Mutations in a minibinder against C. elegans UNC-119

A phenylalanine on a strand of the target, Caenorhabditis elegans UNC-119, lay where the first two helices of a 77-residue minibinder met a broad hydrophobic surface. All structures and binding effects described here were predicted by computation, and none was measured.

Target sequence: MKAEQQQQSIAPGSATFPSQMPRPPPVTEQAITTEAELLAKNQITPNDVLALPGITQGFLCSPSANVYNIEFTKFQIRDLDTEHVLFEIAKPENETEENLQAQAESARYVRYRFAPNFLKLKTVGATVEFKVGDVPITHFRMIERHFFKDRLLKCFDFEFGFCMPNSRNNCEHIYEFPQLSQQLMDDMINNPNETRSDSFYFVENKLVMHNKADYSYDA

Starting binder: MSFIYYILDLLRKAEENPTEAALKRYVRAAVRAARVLFPGDGPYNVNFNGHYFRVTVRGDDIEVRRTTKEEVERDQR

Predicted starting complex, target first:
Amino acid sequence: MKAEQQQQSIAPGSATFPSQMPRPPPVTEQAITTEAELLAKNQITPNDVLALPGITQGFLCSPSANVYNIEFTKFQIRDLDTEHVLFEIAKPENETEENLQAQAESARYVRYRFAPNFLKLKTVGATVEFKVGDVPITHFRMIERHFFKDRLLKCFDFEFGFCMPNSRNNCEHIYEFPQLSQQLMDDMINNPNETRSDSFYFVENKLVMHNKADYSYDA
Amino acid sequence: MSFIYYILDLLRKAEENPTEAALKRYVRAAVRAARVLFPGDGPYNVNFNGHYFRVTVRGDDIEVRRTTKEEVERDQR
């Protein structure tokens, strides 16, 4: 009956339980959920990506997988305490028929560089506004996983829900920065581009968009 | 994390040195980061902590023009 984990969050320092006997080597147990296995499937689901052991090497879908013509029209960051808008980017209302040219792989992969003190950031609200094509969608969902090397730092799992066709739909999510030990932060600072993220977007539990990023904290 | 944290870092840097040239550089960086969601050429209206800009992407170049809150609000009606 219960098929999915509804509260999957894997953070550094999660409680662990003692185990008495060593398991067989992890390689054998990882064979059922690998990137290659997912690439062979017709449809990749949220549970598929949540079962991956780490950041993917490549993209799990092409830009053409976005068959619902999801188009973001506004993105806003606001301070949750004061409700001030810190940043907003929006398409003007009277700009239509824009030929959105999805850039190649470079548009879906970004490398960010931060100063070391960035790792102590506050929580913000992020609002997206978007349109969908002519077909209504009932379940729009985003999963974003952050790793340092093989260690899961944070997993975001956001529901955008139902989207009316040809109208502007809004959704706000809370972005909370993970709590990191000083040693982990030092390791991240000393290992540029080894902190990585995968952002997966799903419509009706089918992967339609995949973005990747690398991070450095040595600026 | 996502480009959200990158934009927050740009906002912090802008508070330290808020010259018009620096603000435009930060806005170009913010728009470049946002291309994961906004891959089109624009135009876009940008509010960067109370500073308003009109932005158009031309290949690798990002054209940034200062504008007003009133003009942006007119565009959103």
């Amino acid at each position: 009956m219960k098929a999915e984990q509804q509260q999957q969050s894997i953070a550094p320092g999660s409680a662990t339980f003692p185990s008495q006997m060593p398991r067989p080597p992890p390689v054998t147990e990882q064979a059922i959920t690998t990137e290659a296995e997912l690439l062979a499937k017709n449809q990749i689901t949220p549970n598929d990506v949540l079962a991956l052991p780490g950041i993917t090497q490549g993209f799990l879908c092409s830009p053409s997988a976005n068959v619902y013509n999801i188009e973001f029209t506004k993105f806003q960051i606001r301070d949750l305490d004061t409700e001030h808008v810190l940043f907003e980017i929006a398409k003007p209302e009277n700009e239509t028929e824009e030929n959105l040219q999805a850039q190649a792989e470079s548009a879906r992969y970004v490398r960010y560089r931060f100063a070391p003190n960035f790792l102590k950031l506050k929580t913000v609200g992020a609002t997206v506004e978007f349109k969908v094509g002519d077909v209504p969608i009932t379940h729009f969902r985003m999963i974003e996983r952050h790793f340092f090397k093989d260690r899961l730092l944070k997993c975001f799992d956001f529901e955008f829900g139902f989207c009316m066709p040809n109208s502007r739909n809004n959704c706000e999510h809370i972005y909370e920065f993970p709590q990191l030990s000083q040693q982990l932060m030092d390791d991240m600072i000393n290992n540029p581009n080894e902190t990585r993220s995968d952002s997966f977007y799903f419509v009706e539990n089918k992967l339609v968009m995949h973005n990747k990023a690398d991070y450095s904290y040595d600026a | 994390m996502s480009f959200i944290y990158y934009i927050l870092d740009l906002l912090r840097k802008a508070e330290e040195n808020p010259t018009e040239a620096a603000l435009k550089r930060y806005v170009r960086a913010a728009v470049r980061a946002a291309r994961v969601l906004f891959p089109g050429d624009g135009p876009y209206n940008v509010n960067f902590n109370g500073h308003y800009f009109r932005v158009t992407v031309r290949g690798d170049d990002i054209e940034v023009r200062r504008t007003t809150k009133e003009e942006v609000e007119r565009d959103q009606r």

That phenylalanine, target F75, touched binder F3 and I4 in helix 1, L37 in helix 2 and F38 in the following loop. Binder strand 1 and the loop after it made backbone hydrogen bonds to target L86, E88 and A90. Each trial was built on and compared with the reference, the best design up to that point.

Trial 1 made F3→M in helix 1, where the phenylalanine rested on target F75 and Y112. Computed binding was essentially unchanged, and the mutation was not kept. Methionine retained only F75, suggesting that the ring's contact with Y112 was dispensable.

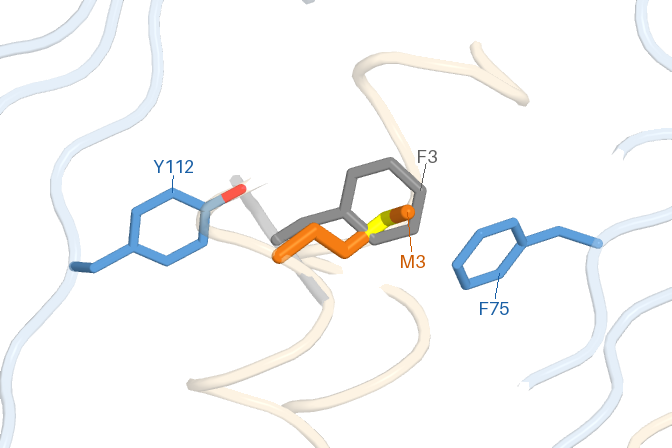
F3→M beside target F75 and Y112, with the old side chain gray, the new one orange and target residues blue. Throughout, dashed lines are the polar contacts of just the one model drawn; the text counts only contacts that most of the models share.

Trial 2 combined Y5→I in helix 1 with V46→T in strand 1. Y5 had touched target F118, L121 and F177, and V46 had touched F87 and I89. The pair underperformed in silico and was dropped. Isoleucine kept the tyrosine's partners and added F114, while threonine lost F87. A hydroxyl on that hydrophobic patch was a plausible cause, though the mutations were not separated.

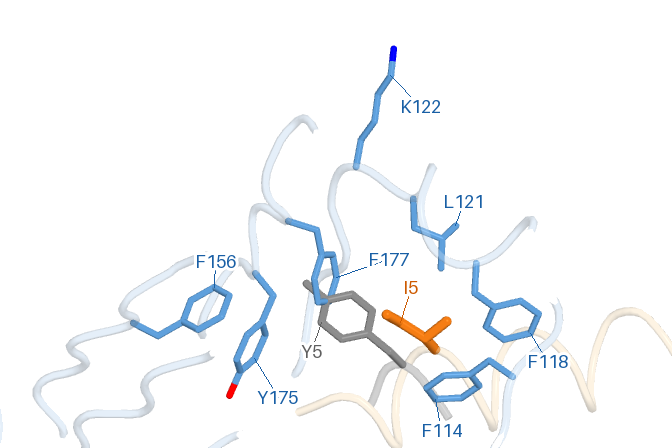
Y5→I among target F114, F118, L121 and F177.

Trial 3 paired I7→Y with N45→F. In helix 1, I7 lay against target I77 and F87; in strand 1, N45 bonded to A90 through its backbone. The pair was predicted to be tolerated, and the reference stood. Those contacts survived, with Y7 adding target F75 and F45 adding P92, perhaps offset by losses elsewhere.

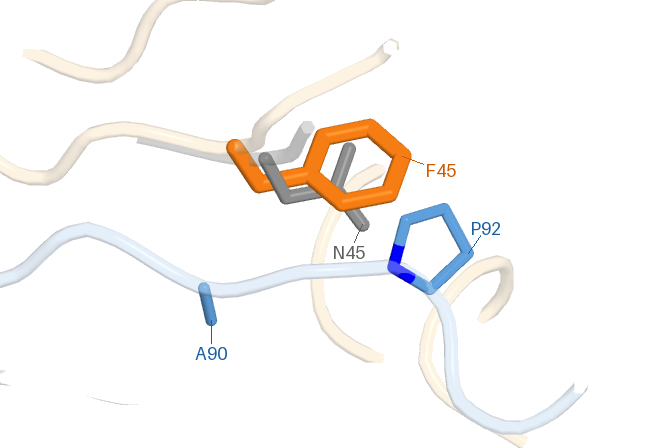
N45→F near target A90 and P92.

Trial 4 introduced I4→F at a helix 1 position touching target F75, I77 and Y175. The modelled interaction got weaker, so isoleucine stayed. The ring kept these partners and reached V124 too. The contacts did not explain the decline, although crowding was possible.

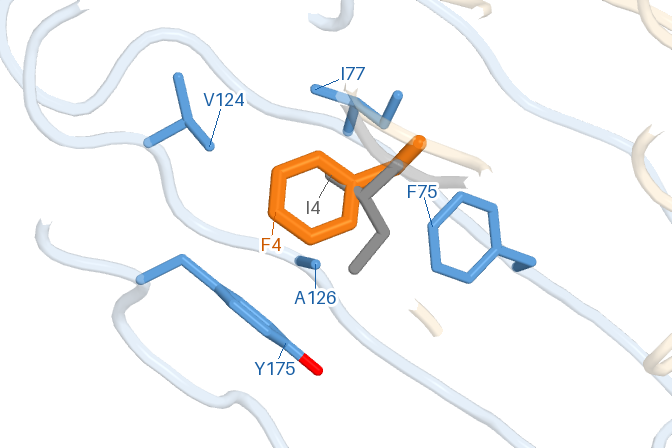
I4→F among target F75, I77, V124 and Y175.

Trial 5 made G40→H in the loop before strand 1, where glycine only grazed target L100. Computed binding went up, and H40 entered the reference. Histidine lay against target Q103 and hydrogen-bonded to it. The gain could have come from that contact or simply from replacing a very flexible residue.

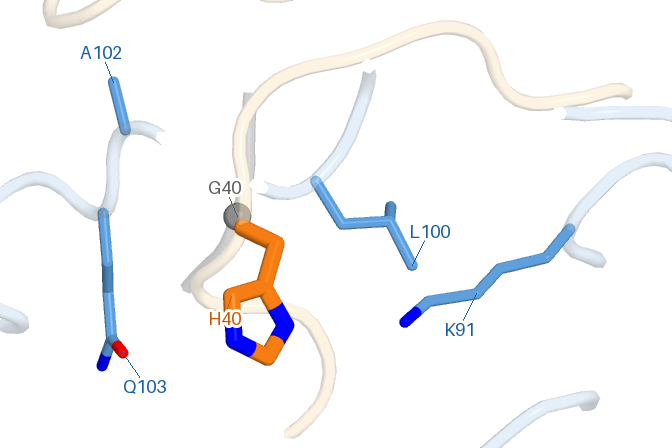
G40→H near target K91, L100 and Q103.

Trial 6 combined Y6→F, in helix 1 against target Y112 and F114, with N45→H, at the backbone link to A90. Computed binding held level, and neither was adopted. F6 traded target F114 for G13, S14 and A15, while H45 kept the link and added P92. The tyrosine hydroxyl appeared unnecessary.

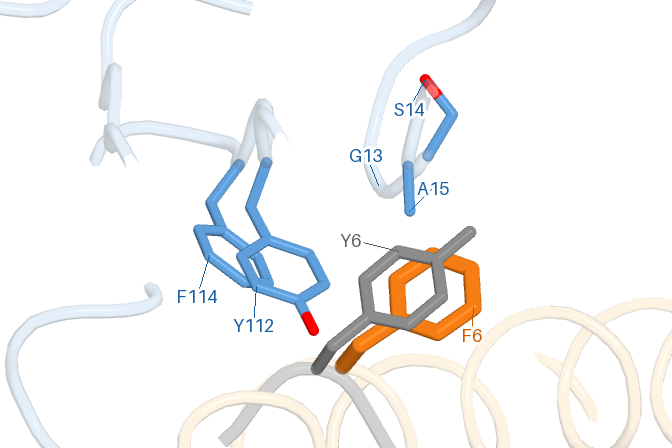
Y6→F with target G13, S14, A15, Y112 and F114.

Trial 7 made M1→N and Q76→I. Binder M1 sat among target F75, V128 and Y175, and Q76 in helix 3 bonded to the backbone of K91. The combination was computed to be unfavorable and was discarded. Asparagine gained a hydrogen bond to target Y201 but gave up the hydrophobic packing, and isoleucine lost the K91 bond. Either loss could have been responsible.

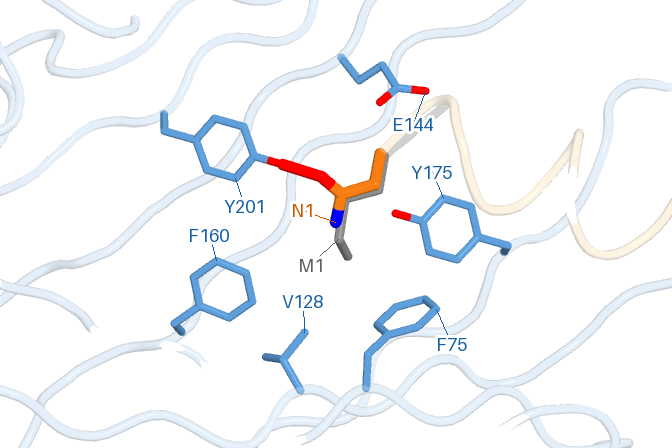
M1→N among target F75, V128, Y175 and Y201.

Trial 8 joined two loop mutations, H40→A and N49→L. H40 had bonded to target Q103, and N49 to the backbone of L86. The variant matched the reference in silico without replacing it. Alanine only brushed Q103 and its surroundings, and leucine preserved the backbone bond. Unless leucine compensated, the earlier gain at position 40 probably owed more to removing glycine than to histidine's hydrogen bond.

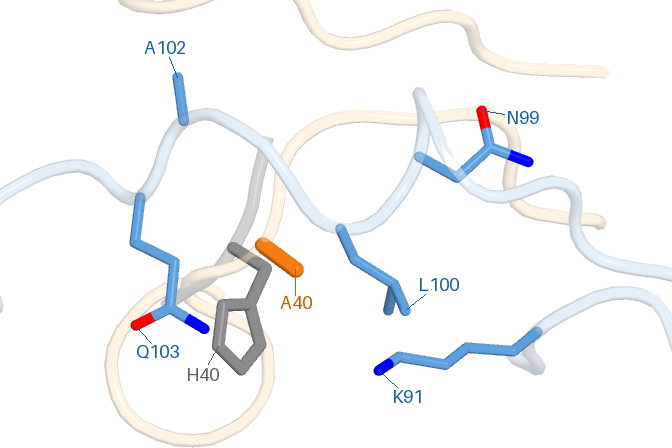
H40→A near target K91, N99, A102 and Q103.

Trial 9 tested M1→L, where methionine contacted target F75, V128 and Y175. The modelled interaction was about as strong as before, and methionine remained. Leucine lost V128 but held F75, Y175 and the backbone's bonds to E144 and Y175, apparently serving as an adequate hydrophobic substitute.

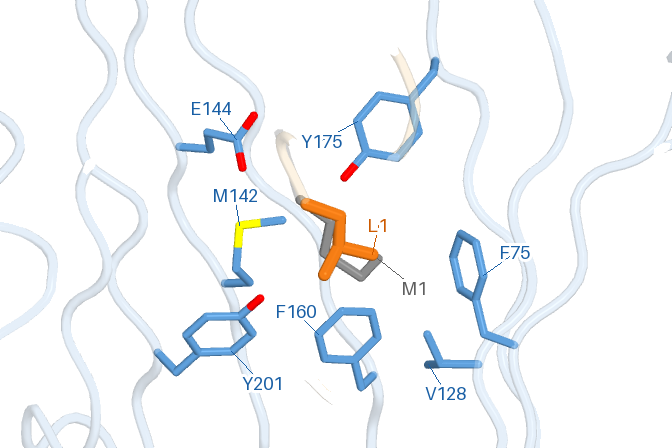
M1→L among target F75, V128, E144 and Y175.

Trial 10 made Y6→P, replacing the ring that lay on target Y112 and F114. The mutation was predicted to be advantageous and was carried forward. Proline kept both partners, while binder I4 gained target I77, and Y5 gained F114 and a hydrogen bond to H146. Proline often disrupts helices, but this near the start of one it may have seated its neighbors better.

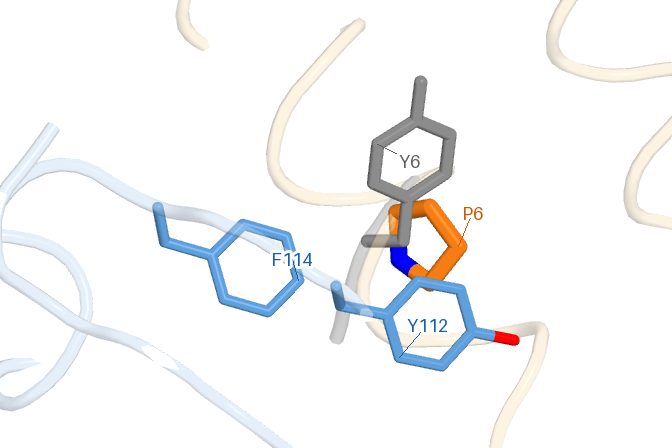
Y6→P beside target Y112 and F114.

Trial 11 placed V46→R in strand 1, where valine rested on target F87 and I89. Computed binding went down sharply, and the mutation was rejected. The binder could no longer be placed reliably, so no new contacts could be trusted. A long, charged side chain probably could not be buried on this nonpolar patch.

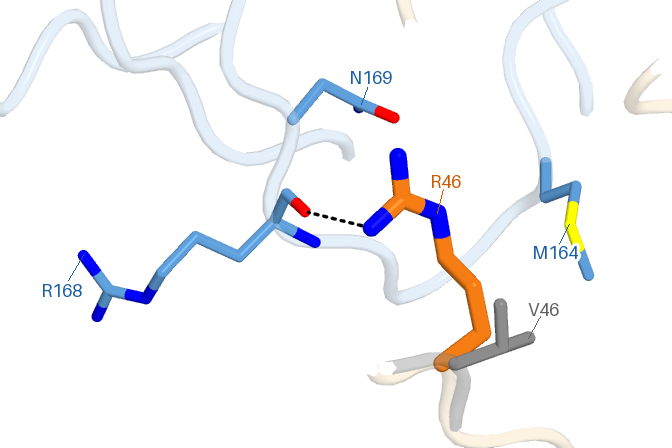
V46→R, with the old binder laid onto the new pose and target M164, R168 and N169 drawn.

Trial 12 combined M1→F and S2→G. Binder M1 by then touched target F75, V128, M142, Y175 and Y201, and the S2 backbone bonded to E144. The pair slightly outperformed the reference in silico, and both were kept. Phenylalanine lost Y201 but reached F158 and F160, while glycine lost the E144 bond. Fuller packing of this aromatic pocket may have outweighed the losses.

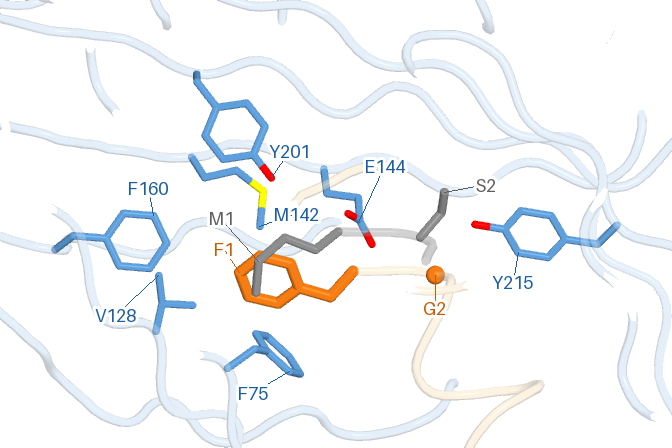
M1→F and S2→G among target F75, V128, M142, E144 and F160.

Trial 13 made P6→T, where proline contacted target Y112 and F114. The modelled interaction weakened, and proline was retained. Threonine instead touched G13 and S14, bonding to the G13 backbone, and binder D9 lost its hold on target F114 and A115. This fitted the idea that proline helped position helix 1.

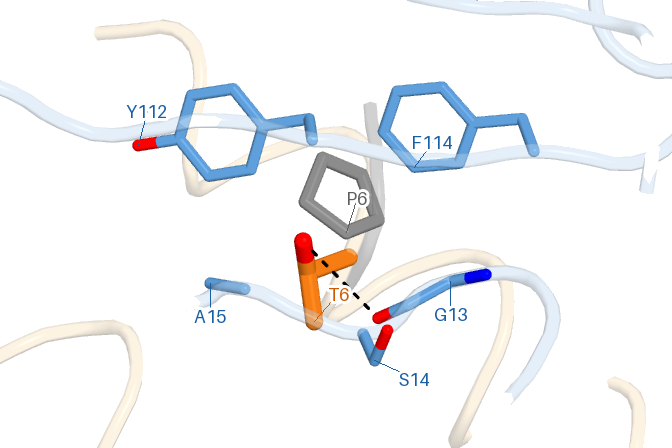
P6→T with target G13, S14, Y112 and F114.

Trial 14 paired F1→M, in the aromatic pocket, with E71→D, in binder helix 3 and without lasting target contact. Computed binding fell, leaving the reference in place. Methionine held target F75 and Y175 but not V128, M142, F158 or F160. Since D71 also made no stable contact, the emptier pocket was the likelier cause.

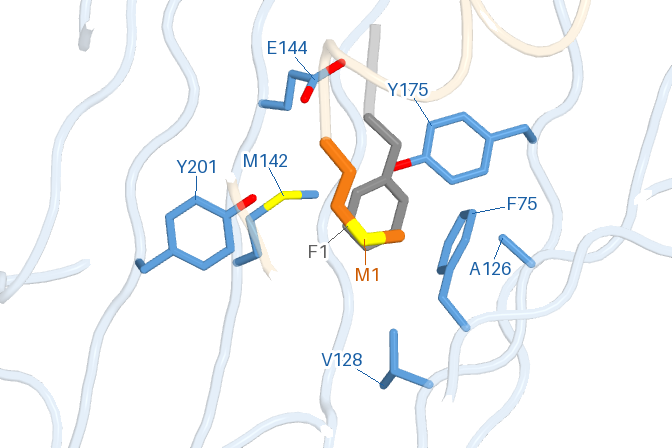
F1→M among target F75, V128, M142 and Y175.

Trial 15 introduced V36→Y in helix 2, where valine touched target N211. This was predicted to be damaging and was set aside. Tyrosine kept N211 and hydrogen-bonded to S199, but binder F3 lost target Y112 and R35 lost F17. The larger ring may have displaced nearby packing.

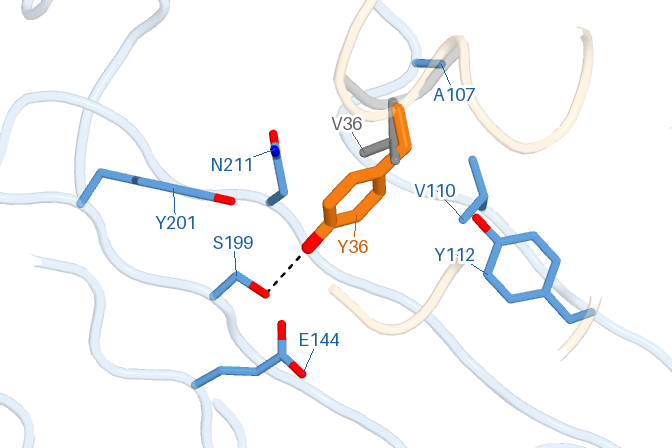
V36→Y near target Y112, S199 and N211.

Trial 16 made I4→Y, with isoleucine then against target F75, I77, Y175 and F177. The variant underperformed in silico and was not kept. Of those partners tyrosine retained only Y175, adding V124. Together with I4→F, this suggested a space better shaped for a branched aliphatic side chain than for a ring.

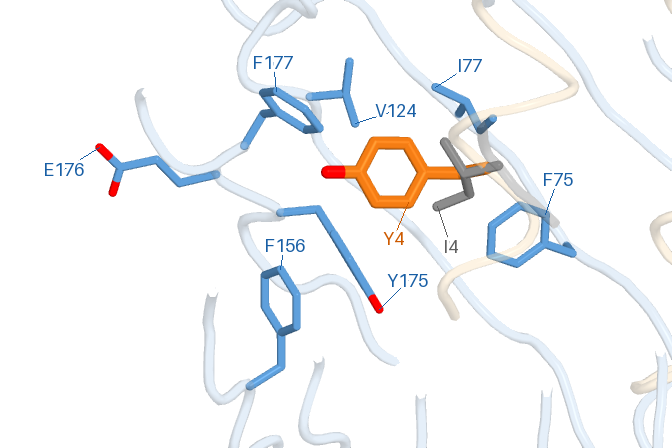
I4→Y among target F75, I77, V124, Y175 and F177.

Trial 17 put R32→F and R35→H into helix 2. R32 had skimmed target A15 and F17, and R35 had leaned on F17. The pair was computed to be neutral, so the reference stood. F32 spread over target I10, A15, T16 and F17, and H35 kept F17. Packing against this possibly mobile N-terminal stretch seemed to add little.

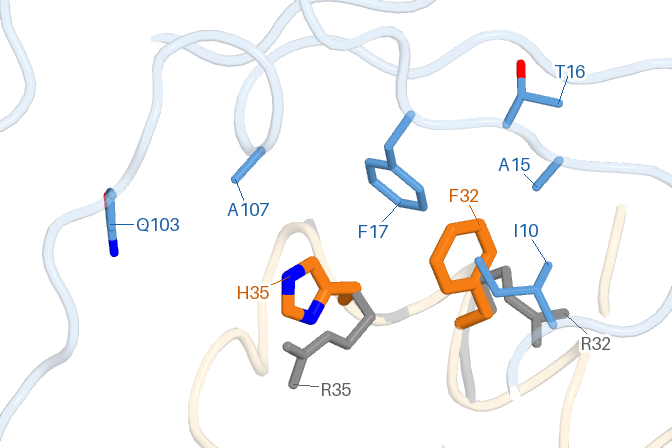
R32→F and R35→H near target I10, A15, T16 and F17.

Trial 18 combined F1→P, in the pocket reaching target F158 and F160, with N45→D, at the backbone link to A90. The modelled interaction got much weaker, and both were discarded. Proline touched only F75 and Y175 and lost the E144 bond, whereas aspartate kept its link. The contacts pointed toward position 1, though a cost from the new charge could not be excluded.

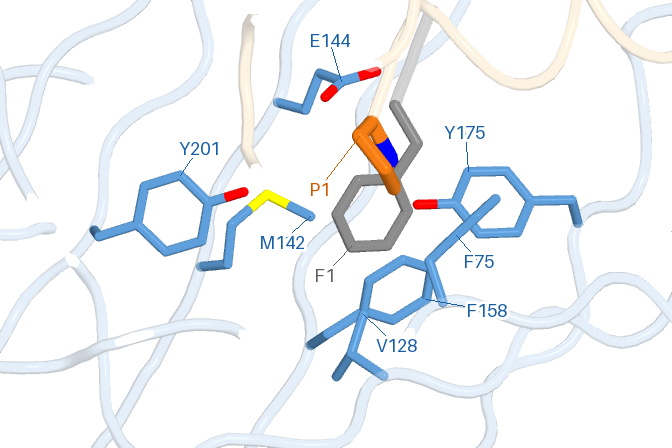
F1→P among target F75, M142, E144, F158 and Y175.

Trial 19 made H40→Y in the loop, where histidine by then bonded to target E71 and K91 and touched L100. The mutation was predicted to be tolerated, without a gain that would change the reference. Tyrosine lay against target E71, Q101 and A102 with neither hydrogen bond, again implying that no particular side-chain bond was needed here.

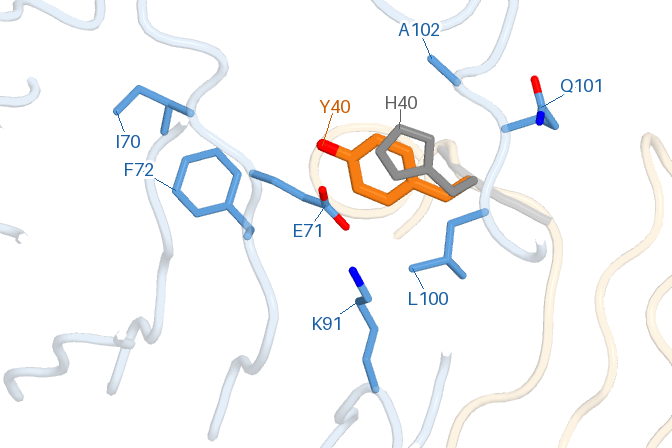
H40→Y near target E71, K91, Q101 and A102.

The best design was the one from trial 12, carrying M1→F, S2→G, Y6→P and G40→H. It far outperformed the starting binder in silico, and its interface was predicted with confidence.

Final binder: FGFIYPILDLLRKAEENPTEAALKRYVRAAVRAARVLFPHDGPYNVNFNGHYFRVTVRGDDIEVRRTTKEEVERDQR

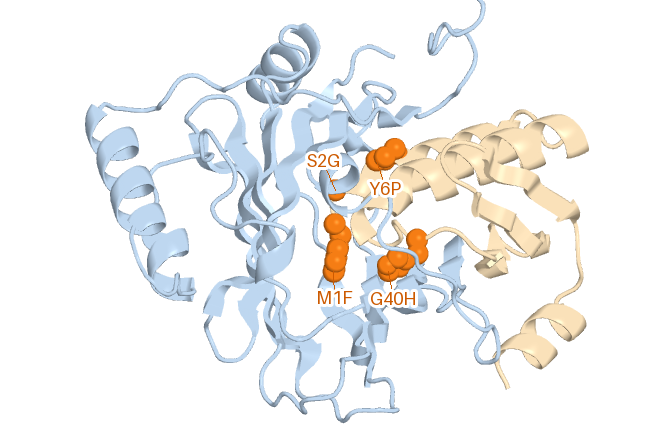
The final complex, with the target pale blue, the binder pale orange and side chains that differ from the start as orange spheres.

The predictions favored a binder that filled the hydrophobic site around target F75 with the start of helix 1. Binder position 1 did best with phenylalanine, while methionine and leucine were comparable to each other. Position 4 preferred isoleucine to either aromatic tried, position 3 accepted methionine, and position 6 favored proline against target Y112 and F114. Binder L37 and F38 also lay on F75 but were never varied.

The other anchor was strand 1, paired by its backbone with the target and presenting a small hydrophobic V46 to target F87 and I89. Binder position 40 did better with histidine than glycine, and alanine or tyrosine appeared to serve about as well. The predictions disfavored arginine at 46, rings at 4, tyrosine at 36 and threonine in place of proline at 6. On the weaker evidence of paired mutations, they also argued against threonine at 46 and asparagine or proline at 1.